Interviewer: This site mixes greasy patches with acidic and basic side chains, so a binder must cover hydrocarbon without stranding a charge. The target is a Tetratrico peptide repeat group 5 domain-containing protein, possibly just one domain of it.

Target sequence: MTADLKNDVNRRVAALFAAIDDYDEQKFIAEVDALAAELPEDDADGIFHRGCARDSWGHSDLAVPLYARALEIGGLTGENSRRAVIQMSSSLRNIGRAEDGLATLLKEKDAGGEDHLSDALDCTIALCLSTLGRDREGLSLVLVALAKHLPRYNRSMGNYGRLLLEG

Starting minibinder: SSSSAAADDDDDDDDAGLSPEERLERAANRMFFLDMARLSAASAASSSSSSSSSSDDDDDDDDIESALIIFLALQFLSHVLERLKEEE

Here is the predicted structure of the unmutated complex.
């Protein structure tokens, strides 16, 4: 498989997702699966695309094993590795496995640096925490993340969020 | 800035049997996923060009990221309120 083929498939999948509102569920998943089939069966990006297609239509139960397999194989392009962790963990929460989702997210947070997905990572951690009844911990993370995106009160809200845990 | 949202009618068969809460959760999950996909696509395009002097008219990443974080924060608050209601 050449780099040109993989780049071309990834580009065409992105275009398909940009047009998702023009499709019904069955047709969309079939189109994504057809594009993924142009890659080897064990290509992590292809498996990731199949998971994303099902996830985008609410099938968290089908998406989780696909994300897990893509992460296990490795070699996801660009930010797709962190993206797969966040999306799998959100789907795990949706199907009643919030403890597993939280553990996966915390491992990623501990291992990774700051990037433009870092606030989404923290908010997803907070959602898992809330599902597990740990609301004060979750609110602290949400306020710190949200503060960066307010037009004003960035420092004040961030400090308020951190003070919730006194820590 | 008033807008009339389209009716919440879905034309998919997989809405059959879903509670209003399940429909809301499905819609929220789809928006979350689409924003994650958009952030990833914008980052990939930026990485491939690698030019430092490109025009800055493409600040859509910051808007998408901010919208995503605001949405997740509101989703978090919704879950907290629902759990407080159950504890009564």

How do the two meet?

Designer: The binder's second and third helices lie against a mostly helical surface. Every structure and outcome here is computed, not measured.

Interviewer: The first trial is H79Y. What does the binder's His79 touch?

Designer: It hydrogen-bonds to the target's Arg93. With tyrosine, the modelled interface holds steady. The ring rests against the target's Arg93 and Leu127, perhaps offsetting the lost bond and a lost salt bridge from the binder's Glu25.

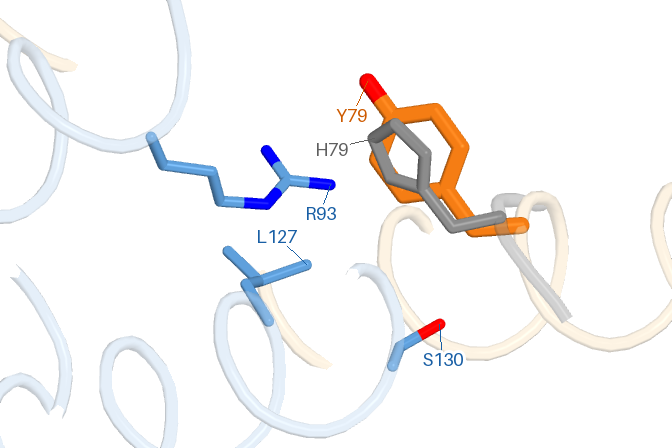
H79Y near the target's Arg93, Leu127 and Ser130, with the old side chain gray, the new one orange and target residues blue. Throughout, dashed lines are the polar contacts of just the one model drawn; the discussion ignores those that don't recur across predictions.

Interviewer: And H79R, replacing that same bond to Arg93?

Designer: The modelled interface is essentially unchanged. Arginine hydrogen-bonds to the target's Thr131 but brings positive charge near Arg93, and the effects may cancel.

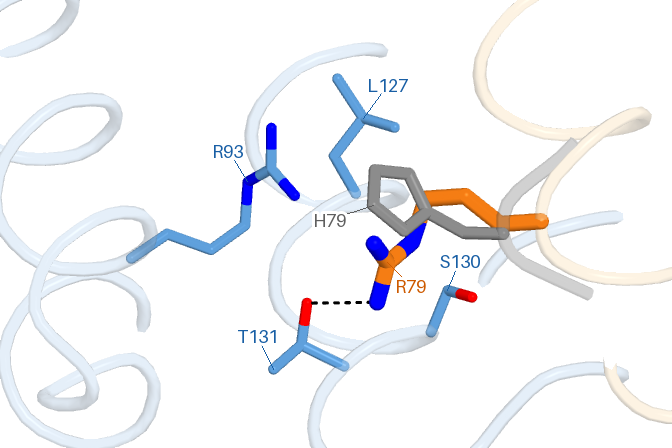
H79R with the target's Arg93, Leu127, Ser130 and Thr131.

Interviewer: What about F76V?

Designer: The binder's Phe76 covers the target's Ala126, Leu127, Ser130, Gly138, Leu139 and Val142. Shrinking it makes little difference to the modelled interface. Valine still reaches the alanine, leucines and valine, so a smaller hydrophobe apparently suffices.

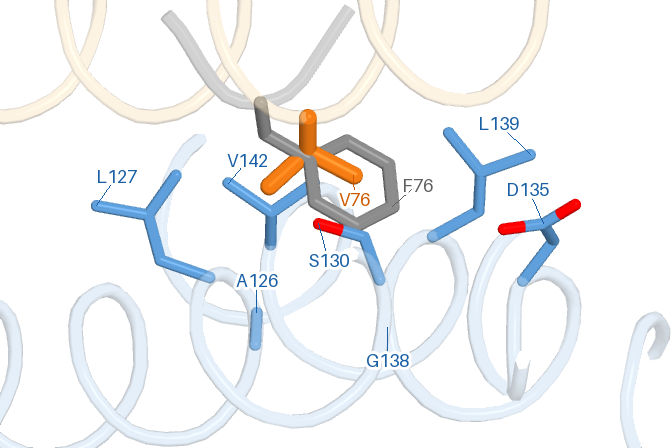
F76V among the target's Ala126, Leu127, Leu139 and Val142.

Interviewer: Next come E65N, L68S and R83E together.

Designer: The binder's Glu65 lies against the target's His116 and His149, close to the like-charged Asp119, and its Leu68 grazes Ala120. The binder's Arg83 bonds to the target's Ser130 backbone and forms a salt bridge with Asp135. The modelled interface deteriorates. Asn65 hardly reaches the histidines, Ser68 has no lasting contact, and Glu83 puts an acid beside Asp135. Repulsion is plausible, but no mutation is isolated.

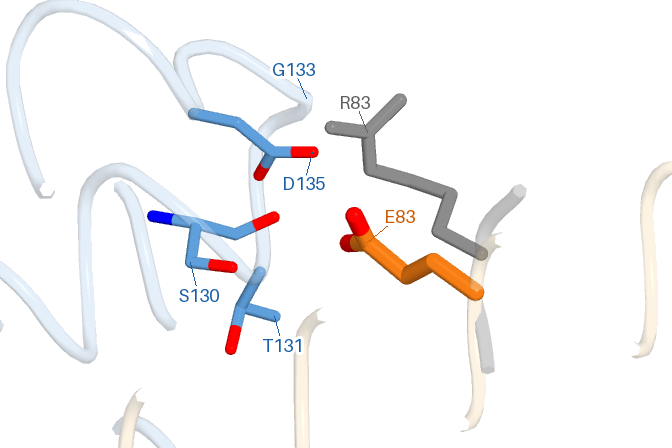
R83E near the target's Ser130 and Asp135.

Interviewer: Suppose R26I is paired with R83K.

Designer: The binder's Arg26 only brushes the target's Trp57 and Gly58, while its Arg83 holds Ser130 and Asp135. The modelled interface neither improves nor deteriorates. Ile26 remains peripheral, and Lys83 keeps the backbone bond and salt bridge, suggesting that either positive side chain serves.

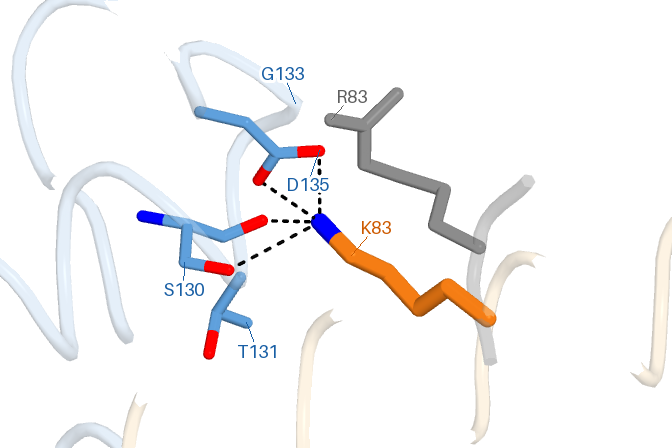
R83K near the target's Ser130 and Asp135.

Interviewer: What does A73V do?

Designer: The binder's Ala73 touches the target's Leu146. Valine leaves the modelled interface much as it was. It also reaches the target's Val142, so there seems to be room, without a clear reward for filling it.

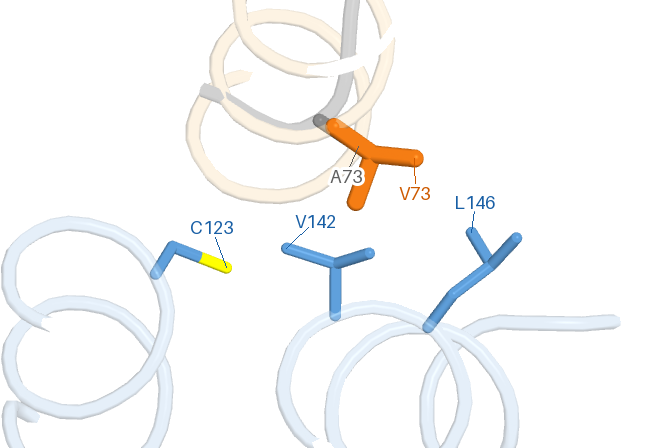
A73V with the target's Cys123, Val142 and Leu146.

Interviewer: And R26M, where the binder's arginine skims the target's Trp57 and Gly58?

Designer: No real change appears in the modelled interface. Methionine makes the same faint contacts, so this position probably contributes little here.

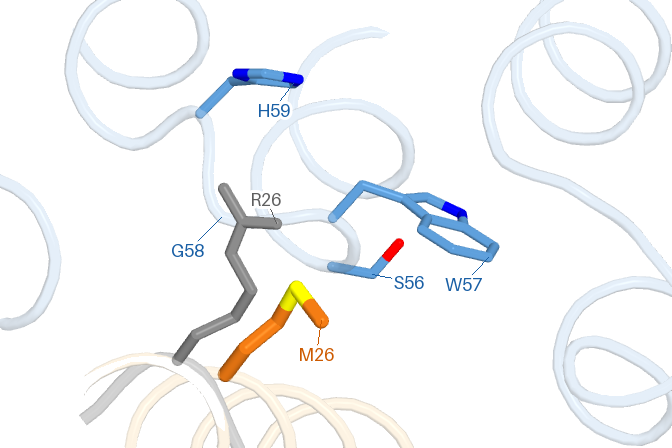
R26M near the target's Trp57 and Gly58.

Interviewer: How about R30M, A37D and S40Y?

Designer: The binder's Arg30 lies against the target's Ile20 and Trp57 and pairs with Asp21. Its Ala37 grazes the target's own Arg83, which its Ser40 also touches. Here the modelled interface deteriorates. Met30 meets the target's Ser56 and Trp57 but loses the salt bridge. Asp37 pairs with the target's Arg83 while touching Phe17, and Tyr40 meets the target's Glu79, Arg83 and Leu117. The lost bridge or an acid against an aromatic ring could outweigh those additions.

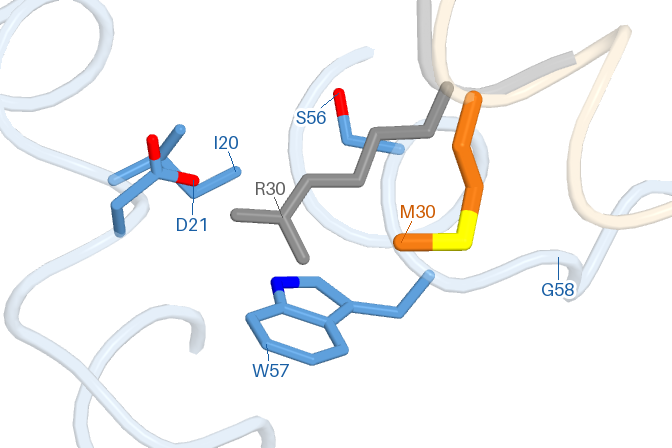
R30M with the target's Ile20, Asp21, Ser56 and Trp57.

Interviewer: What happens with M36L?

Designer: The binder's Met36 contacts the target's Arg83, Ile86 and Leu117. The modelled interface stays level. Leucine keeps Ile86 and picks up Gln87 in place of the others, apparently an even trade.

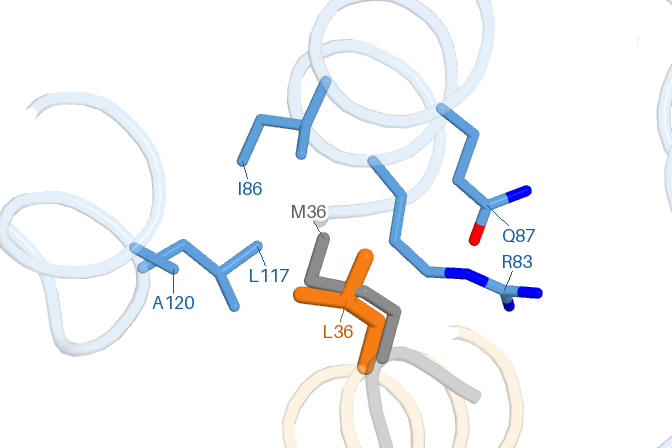
M36L with the target's Arg83, Ile86, Gln87 and Leu117.

Interviewer: Now take L34M, A73E and R83D.

Designer: The binder's Leu34 touches the target's Ile20, its Ala73 touches Leu146, and its Arg83 holds Ser130 and Asp135. The modelled interface deteriorates sharply. No reliable placement emerges, so new contacts cannot be read. Acids facing a leucine and an aspartate are likely liabilities, though the blame cannot be divided.

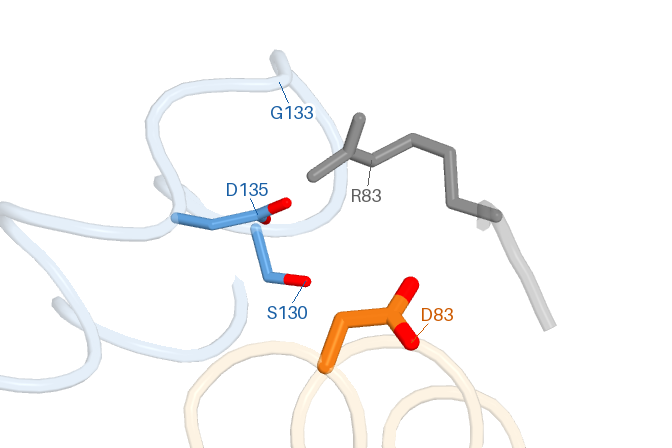
R83D, laid onto the earlier design's pose, near the target's Ser130 and Asp135.

Interviewer: And S43Q?

Designer: The binder's Ser43 hydrogen-bonds to the target's Glu79. For the modelled interface, the swap is neutral. Glutamine instead bonds to and leans on the target's His116, seemingly exchanging one partner for another.

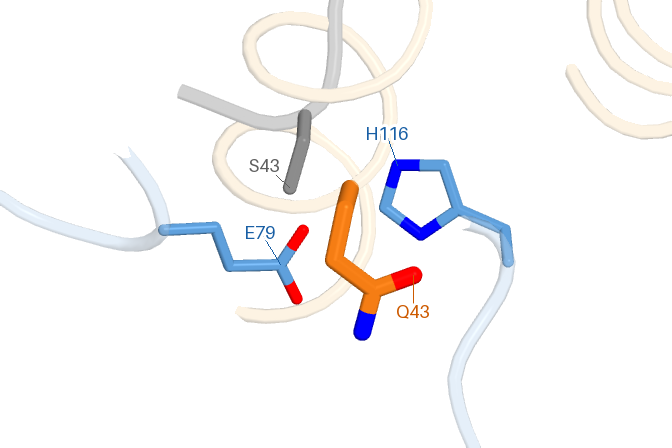
S43Q with the target's Glu79 and His116.

Interviewer: Then N29A, R30W and R83N.

Designer: The binder's Asn29 bonds to the target's Asp55 backbone and Asn94. Its Arg30 meets Ile20, Trp57 and Asp21, and its Arg83 holds Ser130 and Asp135. The result is a large deterioration of the modelled interface, with the binder's position uncertain. Removing polar anchors from both helices at once may explain it.

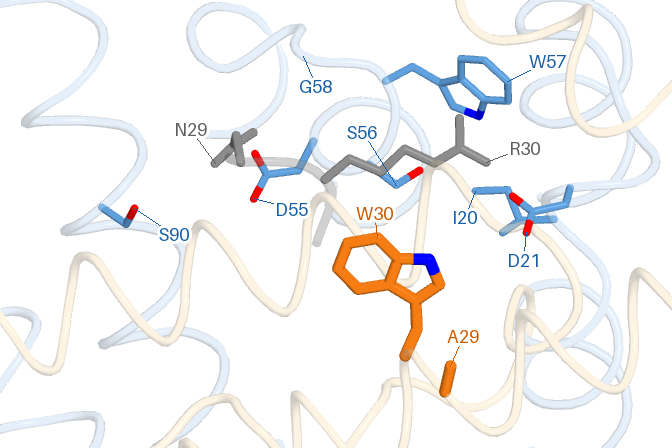
R30W and N29A, laid onto the earlier design's pose, near the target's Ile20, Asp21, Asp55 and Trp57.

Interviewer: What about E25Q, N29H and R38K?

Designer: The binder's Glu25 pairs with the target's Arg93, its Asn29 bonds to Asp55 and Asn94, and its Arg38 has no persistent partner. The modelled interface improves, making this the best design so far. Gln25 hydrogen-bonds to the target's Arg93 and Asn94. His29 bonds to the target's Asp55, Ser90 and Ser91 and nestles against them and Asn94, while Lys38 stays unengaged. A ring that can donate and accept hydrogen bonds plausibly suits this polar hollow, but the mutations share the credit, and all carry forward.

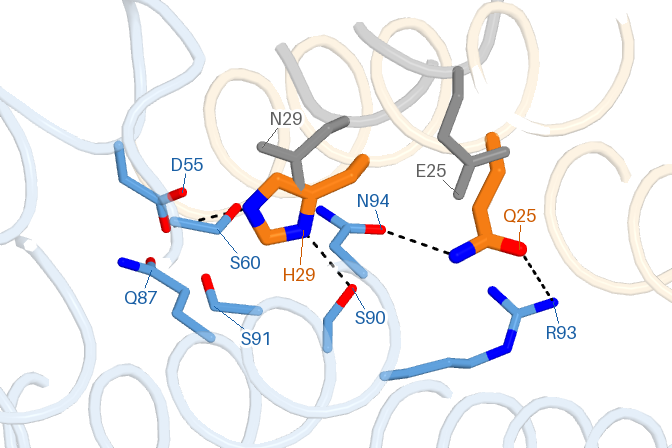
N29H and E25Q with the target's Asp55, Ser90, Ser91, Arg93 and Asn94.

Interviewer: On that design, what do S43R and D61A do?

Designer: The binder's Ser43 now only grazes the target's Glu79 and His116, and its Asp61 has no stable contact. Again the modelled interface improves, and both stay in the best design so far. Arg43 bonds to and lies along the target's His116, while the binder's Met36 and Ser40 regain the target's Arg83. Ala61 remains unengaged. Arginine's reach may help, but glutamine made similar contacts without benefit in the starting design, so the added positive charge or the removed acid could matter.

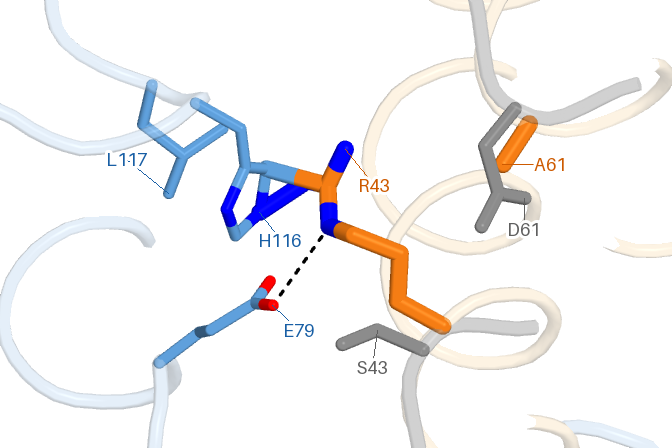
S43R and D61A, with the target's Glu79, His116 and Leu117.

Interviewer: And F33V on top of those?

Designer: The binder's Phe33 contacts the target's Phe17, Cys52, Asp55, Ser56 and Gln87. With valine the modelled interface improves, so it is kept. Val33 touches only Asp55, but the binder's His29 gains a bond to the target's Ser60, its Arg30 meets Trp57, and its Phe32 meets Ser90. Valine's own contacts don't explain the gain; removing bulk may let its neighbours settle.

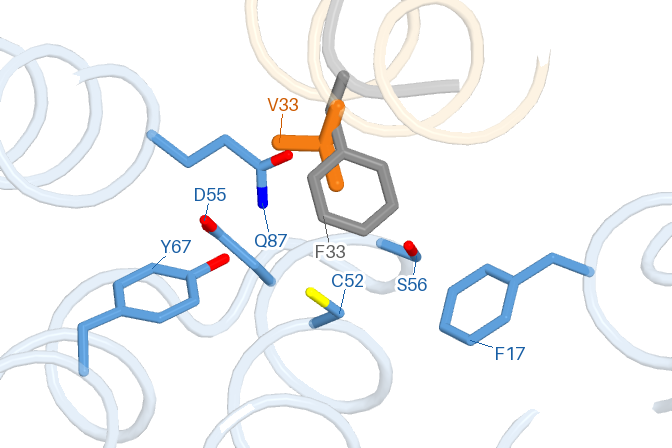
F33V near the target's Phe17, Cys52, Asp55, Ser56 and Gln87.

Interviewer: Which design is best overall?

Designer: The one with E25Q, N29H, F33V, R38K, S43R and D61A. Its modelled interface is much improved over the start and confidently predicted.

Final sequence: SSSSAAADDDDDDDDAGLSPEERLQRAAHRMFVLDMAKLSAARAASSSSSSSSSSDDDDDADDIESALIIFLALQFLSHVLERLKEEE

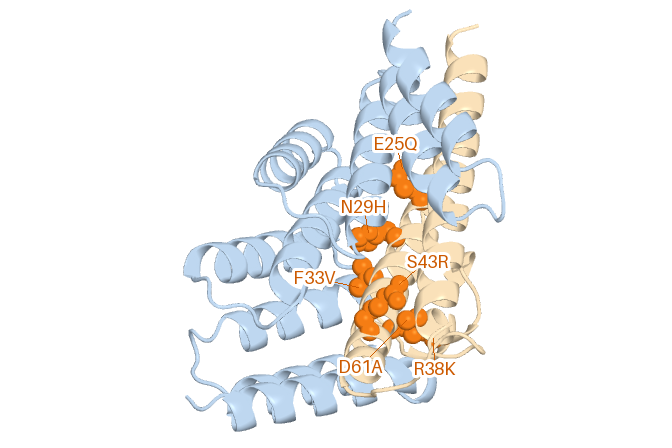
The whole final complex, target pale blue and binder pale orange, with side chains that differ from the start as orange spheres.

Interviewer: What does this target want from a binder?

Designer: On the binder's second helix, the predictions favor Gln25 and His29 facing the target's polar patch around Asp55, Ser90 and Asn94, valine over phenylalanine at 33, and arginines at 30 and 43. Hydrophobes at 32, 34 and 36 cover the target's Ile86, Phe17, Ile20 and Leu117.

On the third helix, they favor nonpolar residues at 69, 72, 73 and 76 along the target's strip from Ala120 to Leu146, and arginine or lysine at 83 opposite the target's Asp135. Binder position 79 is permissive. The predictions discourage acids at binder positions 73 and 83 and stripping the polar groups from 29 and 30, though those warnings all rest on combined mutations.